Designing a small binder for a Colwelliaceae CULT domain

An exposed tryptophan beside acidic side chains poses a chemical problem: a binder has to cover a greasy ring without stranding the neighbouring charges away from water. This site, on a CULT domain-containing protein from Colwelliaceae, presented that problem next to a cluster of other hydrophobic residues. The binder was a 93-residue miniprotein. All structures and binding outcomes described here were computed, and none was measured.

Target sequence: MEISELFITPQVNRKPFYDGDKGAPYKFKCPICRTKNVIPFEVMLHATWDWKENLDSDARKEIDLKFSLSPTGKSHEGGWTCINFIDCKSCASKLVSYIGFNEYYNSVYKLTEQGLAQVKT

Starting binder sequence: MEEEVREAVRELRRLLERGRVGELSYREMKRIAEAVAYLNALRNLRAYFMLPDALEAYKEHGGDKKLAVKLAKQIIAYYEGRDREFYEIVYSN

Co-folded model of the target and the binder:
């Protein structure tokens, strides 16, 4: 697996949210075709649970390098690292996103968009 | 899906009661943990994110019986909504 340079700089996606909240969908424009993509919060969240185990060692190294991931496994803001593989609904480009989830106050969370790249085929 | 998860947790509880949870492989334990986590994620996101760490510890220690018991108790507590118990198990020896 080889991934592109990053299309975005880190930014907080939205206002804080709490346990029991529905969670806002992750919205982004495909960097290739500019079509808006919407991923429901639950889909995004569930897709990140096993990302390390679903990658071979070369793919894992590429992800670590391109997103500058910590050896500790923590996100850049000190929370949980979530890697999500996405096919653009319009052009079917294979994308990979790096999202940081951070509990920065008891039961209060924020989502930070840390990176977005294309999986080169 | 909910019925399959309920049956899986019931079986896990039975194994725990018999002292046999150590017989579950990492893969079997992970499958149960994932099913419970997917049902409960929005109710308790902290536990959702802590379970992968507990599973990784179990995988690294080759099915350690003490870790298996601890993980089984965490999964059951999470499924049953006993959040205080879930966190207390994290800090138990």
């Amino acid at each position: 697996m080889e991934i592109s340079e990053l299309f975005i700089t880190p930014q907080v996606n939205r206002k804080p949210f709490y346990d029991g909240d529905k969670g806002a969908p992750y919205k982004f424009k495909c960097p290739i075709c500019r079509t808006k993509n919407v991923i429901p919060f639950e889909v995004m969240l569930h897709a990140t649970w096993d990302w390390k185990e679903n990658l071979d060692s070369d793919a894992r190294k590429e992800i670590d390098l391109k997103f500058s991931l910590s050896p500790t496994g923590k996100s850049h803001e000190g929370g949980w690292t979530c890697i999500n593989f996405i096919d653009c609904k319009s052009c079917a480009s294979k994308l990979v996103s790096y999202i940081g989830f951070n509990e920065y106050y008891n039961s209060v969370y924020k989502l930070t968009e840390q990176g977005l790249a294309q999986v080169k085929t | 899906m909910e019925e399959e998860v309920r049956e899986a947790v019931r079986e896990l509880r039975r194994l725990l009661e018999r002292g046999r949870v150590g017989e579950l492989s990492y893969r079997e334990m992970k499958r149960i943990a994932e099913a419970v986590a997917y049902l409960n994620a929005l109710r308790n996101l902290r536990a959702y994110f802590m379970l992968p760490d507990a599973l990784e510890a179990y995988k690294e220690h080759g099915g350690d019986k003490k870790l298996a018991v601890k993980l089984a108790k965490q999964i059951i507590a999470y499924y049953e909504g006993r959040d205080r118990e879930f966190y207390e198990i994290v800090y138990s020896n």

The binder's second helix ran past target W49, D50 and E53, while its third met the other hydrophobic residues. Below, residues belong to the binder unless marked as the target's. Each variant was built on the current lead, initially the starting design, and compared with it.

The first variant was R43E+F49M. R43 had grazed target D19 and G20, while F49 rested against target L45, W80 and F101. The complex was predicted to be about equally stable, and the lead stayed. E43 remained peripheral, and M49 kept the phenylalanine's partners while adding target T48 and a backbone hydrogen bond with target W80. A long, flexible hydrophobic side chain could apparently stand in for the ring.

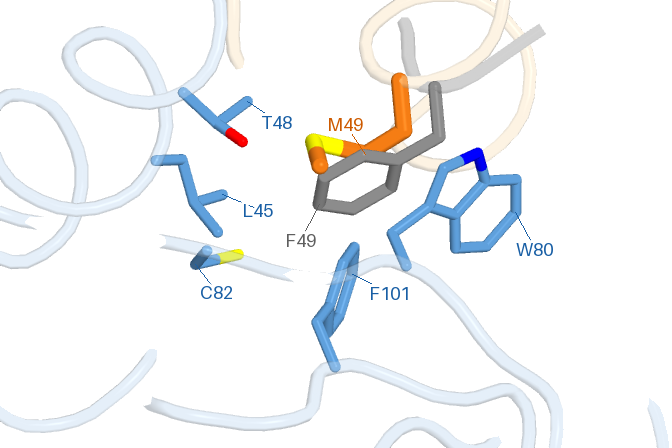
F49M beside target L45, T48, W80 and F101, with the old side chain gray, the new one orange and target residues blue. Only one of the repeated predictions is pictured each time, with dashes for its possible hydrogen bonds; the discussion ignores those that don't recur across predictions.

L45T+R46A altered a leucine touching target F17, L45 and Y109 and an arginine salt-bridged to target E103. Predicted binding diminished, and the model could not place the binder reliably. Lost hydrophobic surface, the lost charge pair, or both could have been responsible.

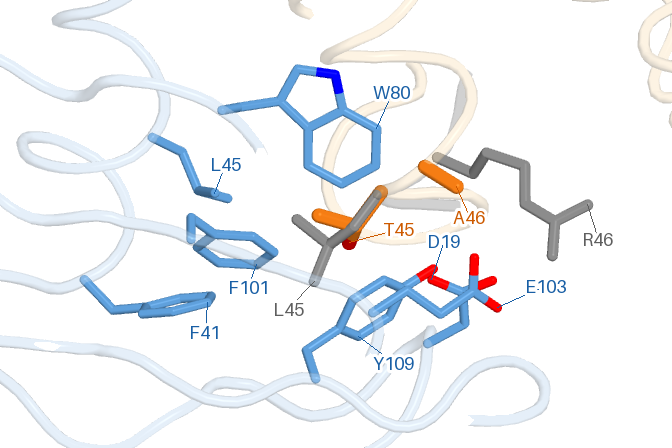
L45T+R46A near target D19, L45, E103 and Y109.

A37L enlarged an alanine lying against target W49. Introduced into the binder, it compromised predicted affinity and left the binding geometry uncertain. There was probably little room where the helix passed the indole ring.

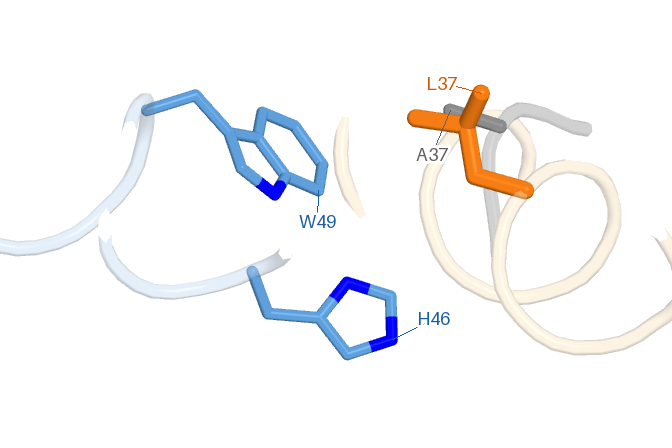
A37L beside target H46 and W49.

F49V+L51E changed the phenylalanine in the hydrophobic cluster and a leucine touching target W49. Predicted affinity fell sharply, with no dependable arrangement of the complex. Valine may have left a cavity, and glutamate may have brought charge against the tryptophan.

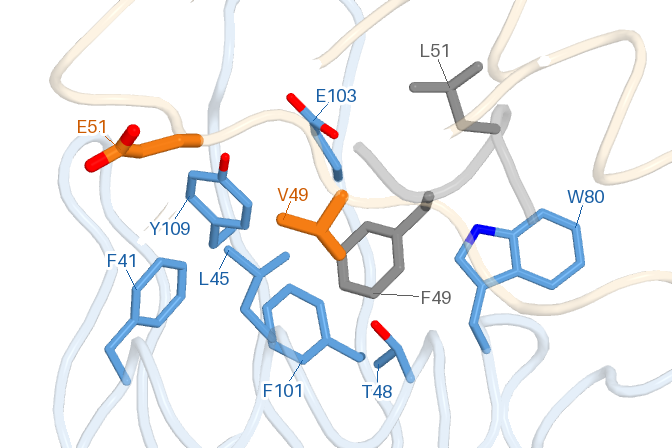
F49V+L51E with target L45, T48, W80 and F101.

Y26L+K30V replaced a tyrosine hydrogen-bonded to target E53 and a lysine paired with target D50 and E53. This binder was predicted to grip far less firmly, and its placement was unresolved. Neither aliphatic replacement could offer the acids a polar partner, a plausible cost.

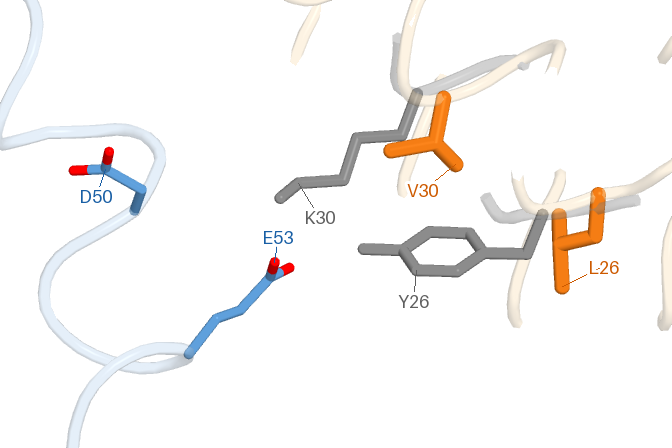
Y26L+K30V near target D50 and E53.

F49A+P52D removed the ring contacting target L45, W80 and F101, along with a proline against target W49. The modelled complex was much less stable and had no trustworthy geometry. Like F49V+L51E, it combined a smaller residue at 49 with a new acid near the tryptophan, so either could have been at fault.

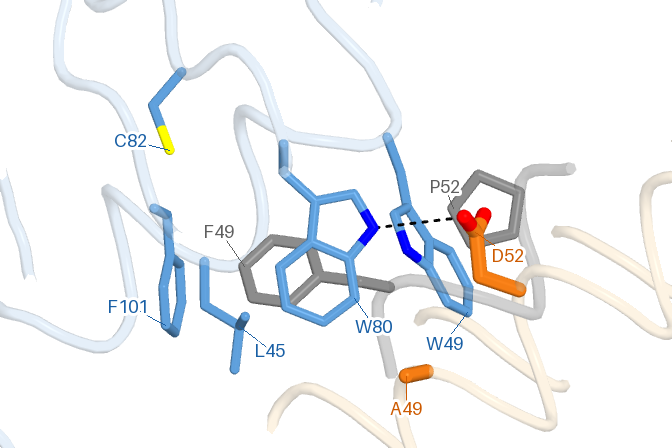
F49A+P52D with target L45, W49, W80 and F101.

E34W replaced a glutamate that touched target W49 but sat close to the like charge of target D50. Predicted binding weakened, and no clear binding mode emerged. Removing the repulsion was evidently not enough, perhaps because such a broad ring fitted poorly.

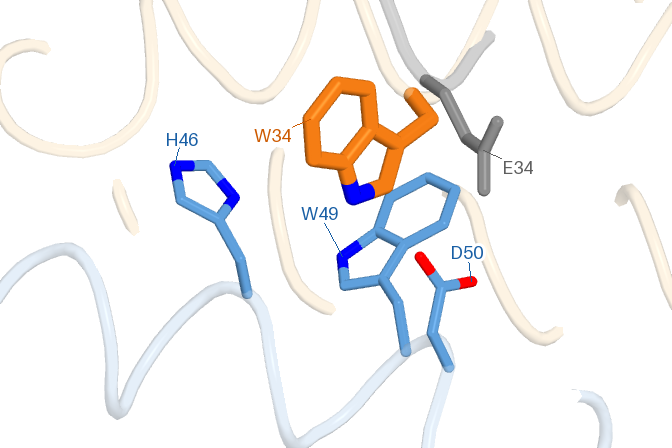
E34W near target H46, W49 and D50.

E34R reversed the charge of that same glutamate beside target W49 and D50. Predicted affinity was essentially conserved, so the edit was not kept. R34 stayed against the tryptophan and formed salt bridges with target D50 and E53, but K30 lost its bridge to the former and K59 to the latter. The arginine may simply have taken over existing pairings.

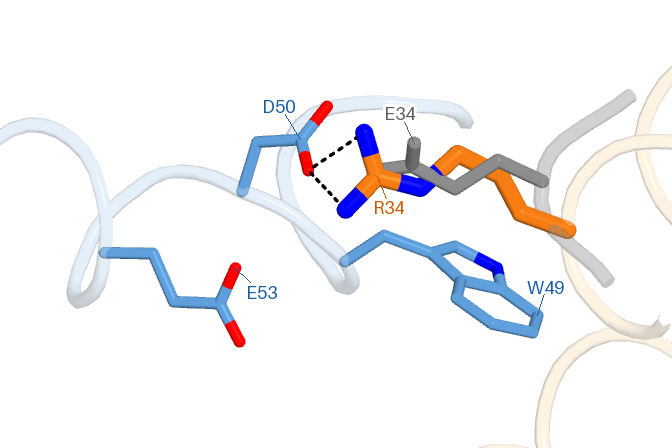
E34R with target W49, D50 and E53.

R46K+P52L changed the arginine paired with target E103 and the proline touching target W49. Predicted affinity increased, and this variant became the current lead. K46 kept the salt bridge and the backbone hydrogen bond with target Y109, adding another with target D19. L52 reached across target T48, W49 and W80. Burying more of the two tryptophans was a likely benefit, although neither edit was tested alone.

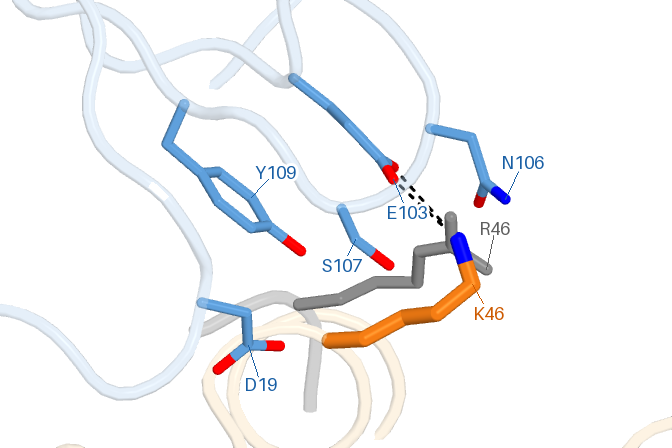
R46K near target D19, E103 and Y109.

K30E+L52Y altered the lysine bridging target D50 and E53 and the new leucine against target T48, W49 and W80. The binder was expected to hold much less firmly, and could not be positioned with confidence. Glutamate probably faced repulsion from the acids, while tyrosine may have been too bulky.

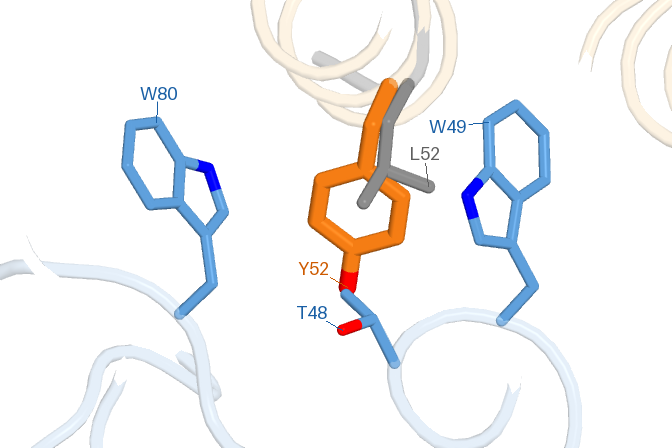
L52Y beside target T48, W49 and W80.

F49Y+L52F enlarged both residues flanking target W80, of which F49 now also touched target T48 and Y109. The predicted complex was far less stable, with no reliable structure. An added hydroxyl in a greasy pocket, or a rigid ring replacing leucine, could have spoiled the fit.

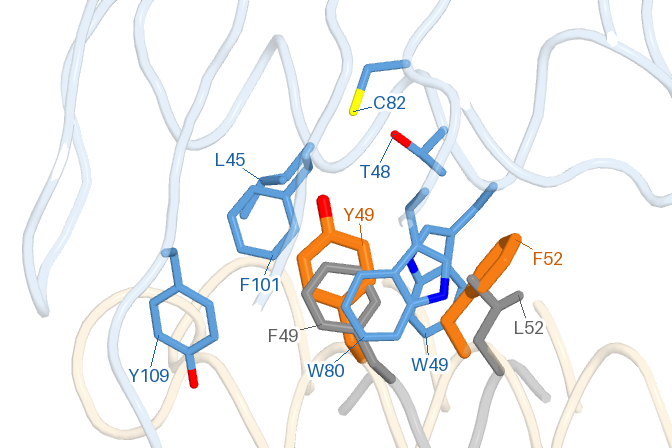
F49Y+L52F among target L45, W49, W80, F101 and Y109.

K30T+E56Q changed the lysine at target D50 and E53 and a glutamate that only brushed target K52. Computed binding diminished greatly, and the binder's position became uncertain. A short threonine could probably neither pair with the acids nor cover the nearby surface, though the glutamine may also have contributed.

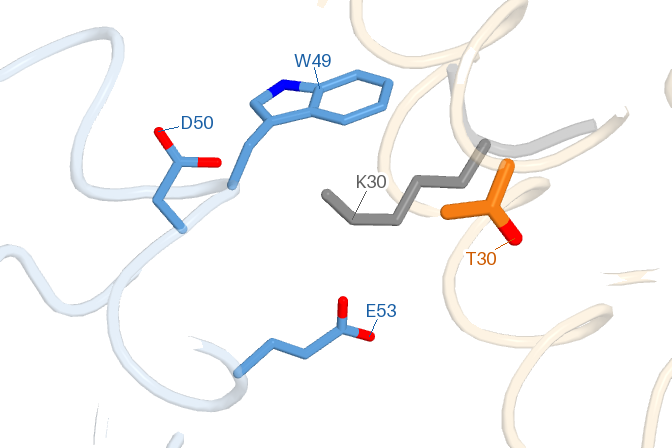
K30T, laid onto the current lead's pose, near target W49, D50 and E53.

E34R was then tried on the lead carrying R46K+P52L, where the glutamate still touched target W49 near target D50. It improved predicted affinity greatly and was carried forward. R34 lay against the tryptophan and took over the salt bridge to target D50 from K30. Arginine suited both neighbours, offering a long chain for the ring and a positive charge for the acid. The contacts did not explain why the gain appeared only now, but the same edit clearly fared differently on different backgrounds.

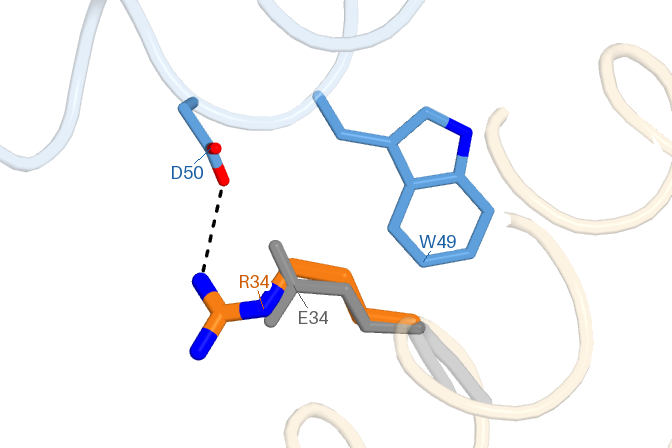
E34R against target W49 and D50.

K30F+L42Q replaced a lysine now paired only with target E53 and a leucine touching target F41 and E42. Predicted affinity rose, making this the current lead. F30 covered target W49 and E53, Y26 regained a hydrogen bond to that glutamate, and Q42 made only glancing contact with target D19, G20 and K22. With R34 serving the aspartate, position 30 may have been free to trade charge for aromatic contact, although the glutamine's share was unknown.

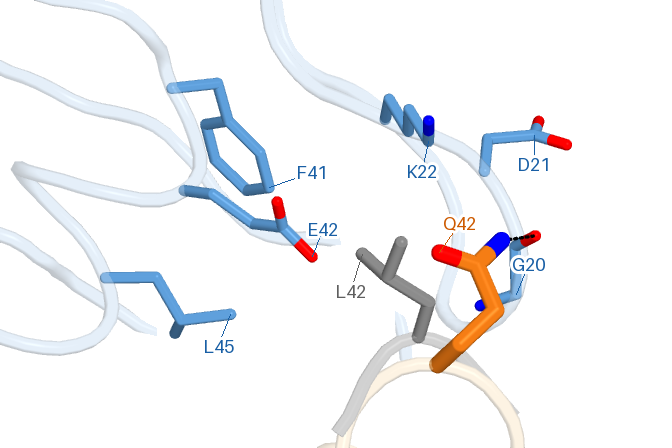
L42Q near target G20, K22, F41 and E42.

Y48H changed a tyrosine that lay against target L45 and W49 and hydrogen-bonded to target T48 and the backbone of target L45. This binder was predicted to grip far less firmly. H48 kept the nonpolar contacts but traded those hydrogen bonds for one to target W49, while elsewhere L52 lost touch with target W80. The shorter histidine probably could not reach the tyrosine's polar partners.

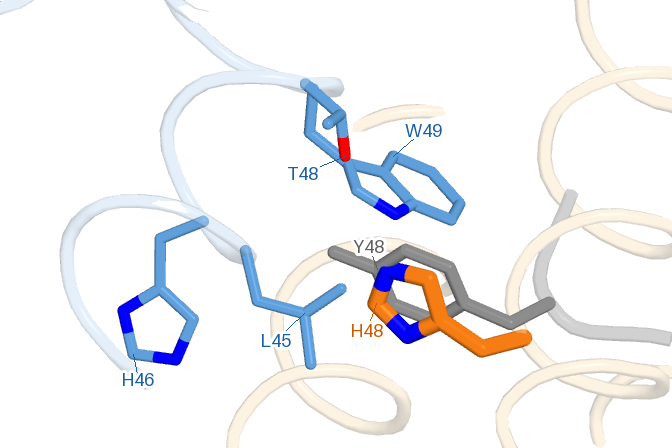
Y48H with target L45, T48 and W49.

A33M+A41K lengthened an alanine against target W49 and another that just grazed target L45. The modelled complex was much less stable. M33 still touched the tryptophan, and K41 found no lasting partner. Crowding or an unpaired charge was possible, but the contacts offered no clear explanation.

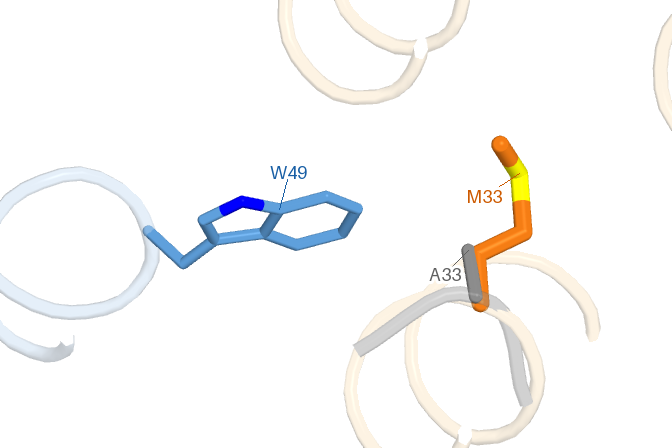
A33M beside target W49.

A33V+L52Y changed that alanine against target W49 and the leucine spanning target T48, W49 and W80. Predicted binding dropped steeply. Both replacements kept their neighbours and Y52 added a hydrogen bond to target K52, but F49 lost target T48 and D53 lost its salt bridge to target K74. Extra bulk may have shifted the helices enough to outweigh the new bond.

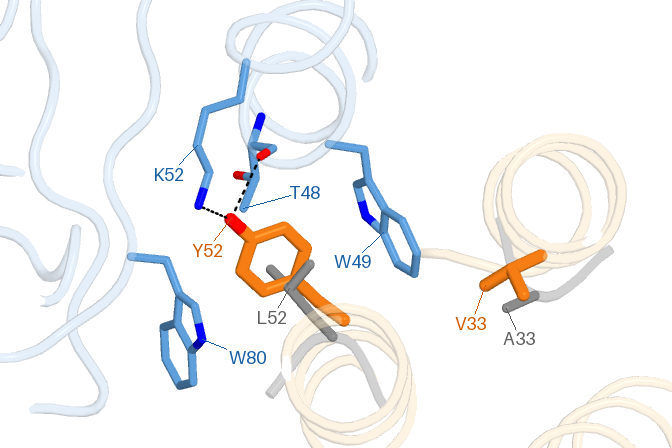
A33V+L52Y with target T48, W49, K52 and W80.

Q42R+L45M altered the glutamine skimming target D19, G20 and K22 and the leucine against target L45, F101 and Y109. Predicted affinity was about the same, so the lead stayed. R42 formed a salt bridge with target E42, and M45 extended to target F17 and F41. Burying these flexible side chains may have cost about as much as their new contacts returned.

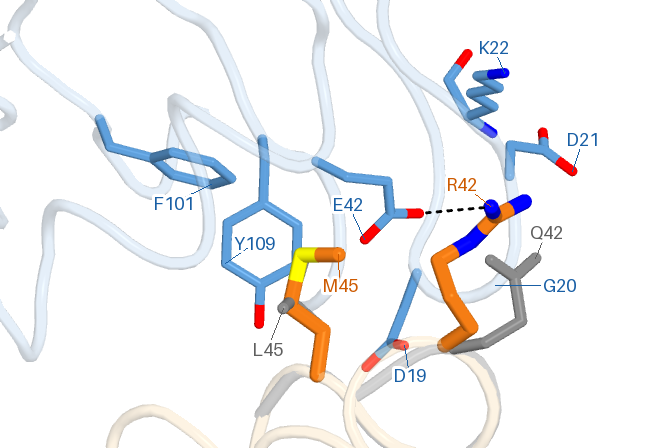
Q42R+L45M near target K22, E42, F101 and Y109.

The best design overall carried K30F+E34R+L42Q+R46K+P52L. It was predicted to bind far better than the starting design, with a confidently modelled interface.

Final binder sequence: MEEEVREAVRELRRLLERGRVGELSYREMFRIARAVAYLNAQRNLKAYFMLLDALEAYKEHGGDKKLAVKLAKQIIAYYEGRDREFYEIVYSN

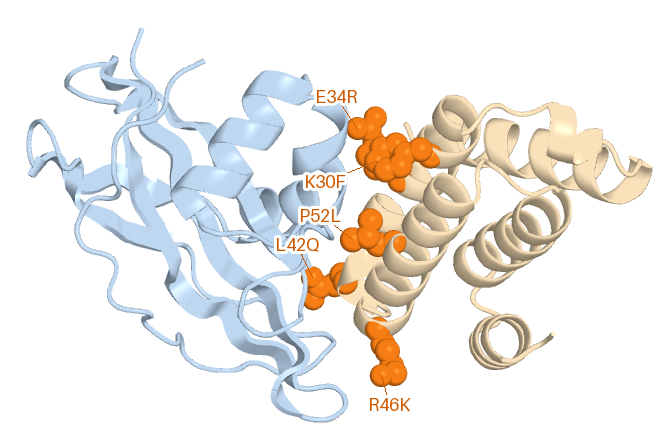
The final complex, with the target pale blue, the binder pale orange and side chains that differ from the start as orange spheres.

For this target, the predictions favored surrounding target W49 with closely fitted side chains: F30, R34, Y48, L51, L52 and L55, with small alanines at 33 and 37. The cluster around target L45, W80, F101 and Y109 suited leucine or methionine at 45 and phenylalanine or methionine at 49. Charges were best matched, with R34 at target D50, K46 at target E103 and K59 at target E53, while position 42 tolerated varied chemistry.

The predictions argued against extra bulk at 37, tryptophan at 34 and histidine at 48, each tested alone. Less certainly, because these edits came in pairs, they disfavored small residues at 45 and 49, tyrosine at 49, larger ones at 33, aromatic rings at 52, short side chains at 30, and new acids at 30, 51 or 52.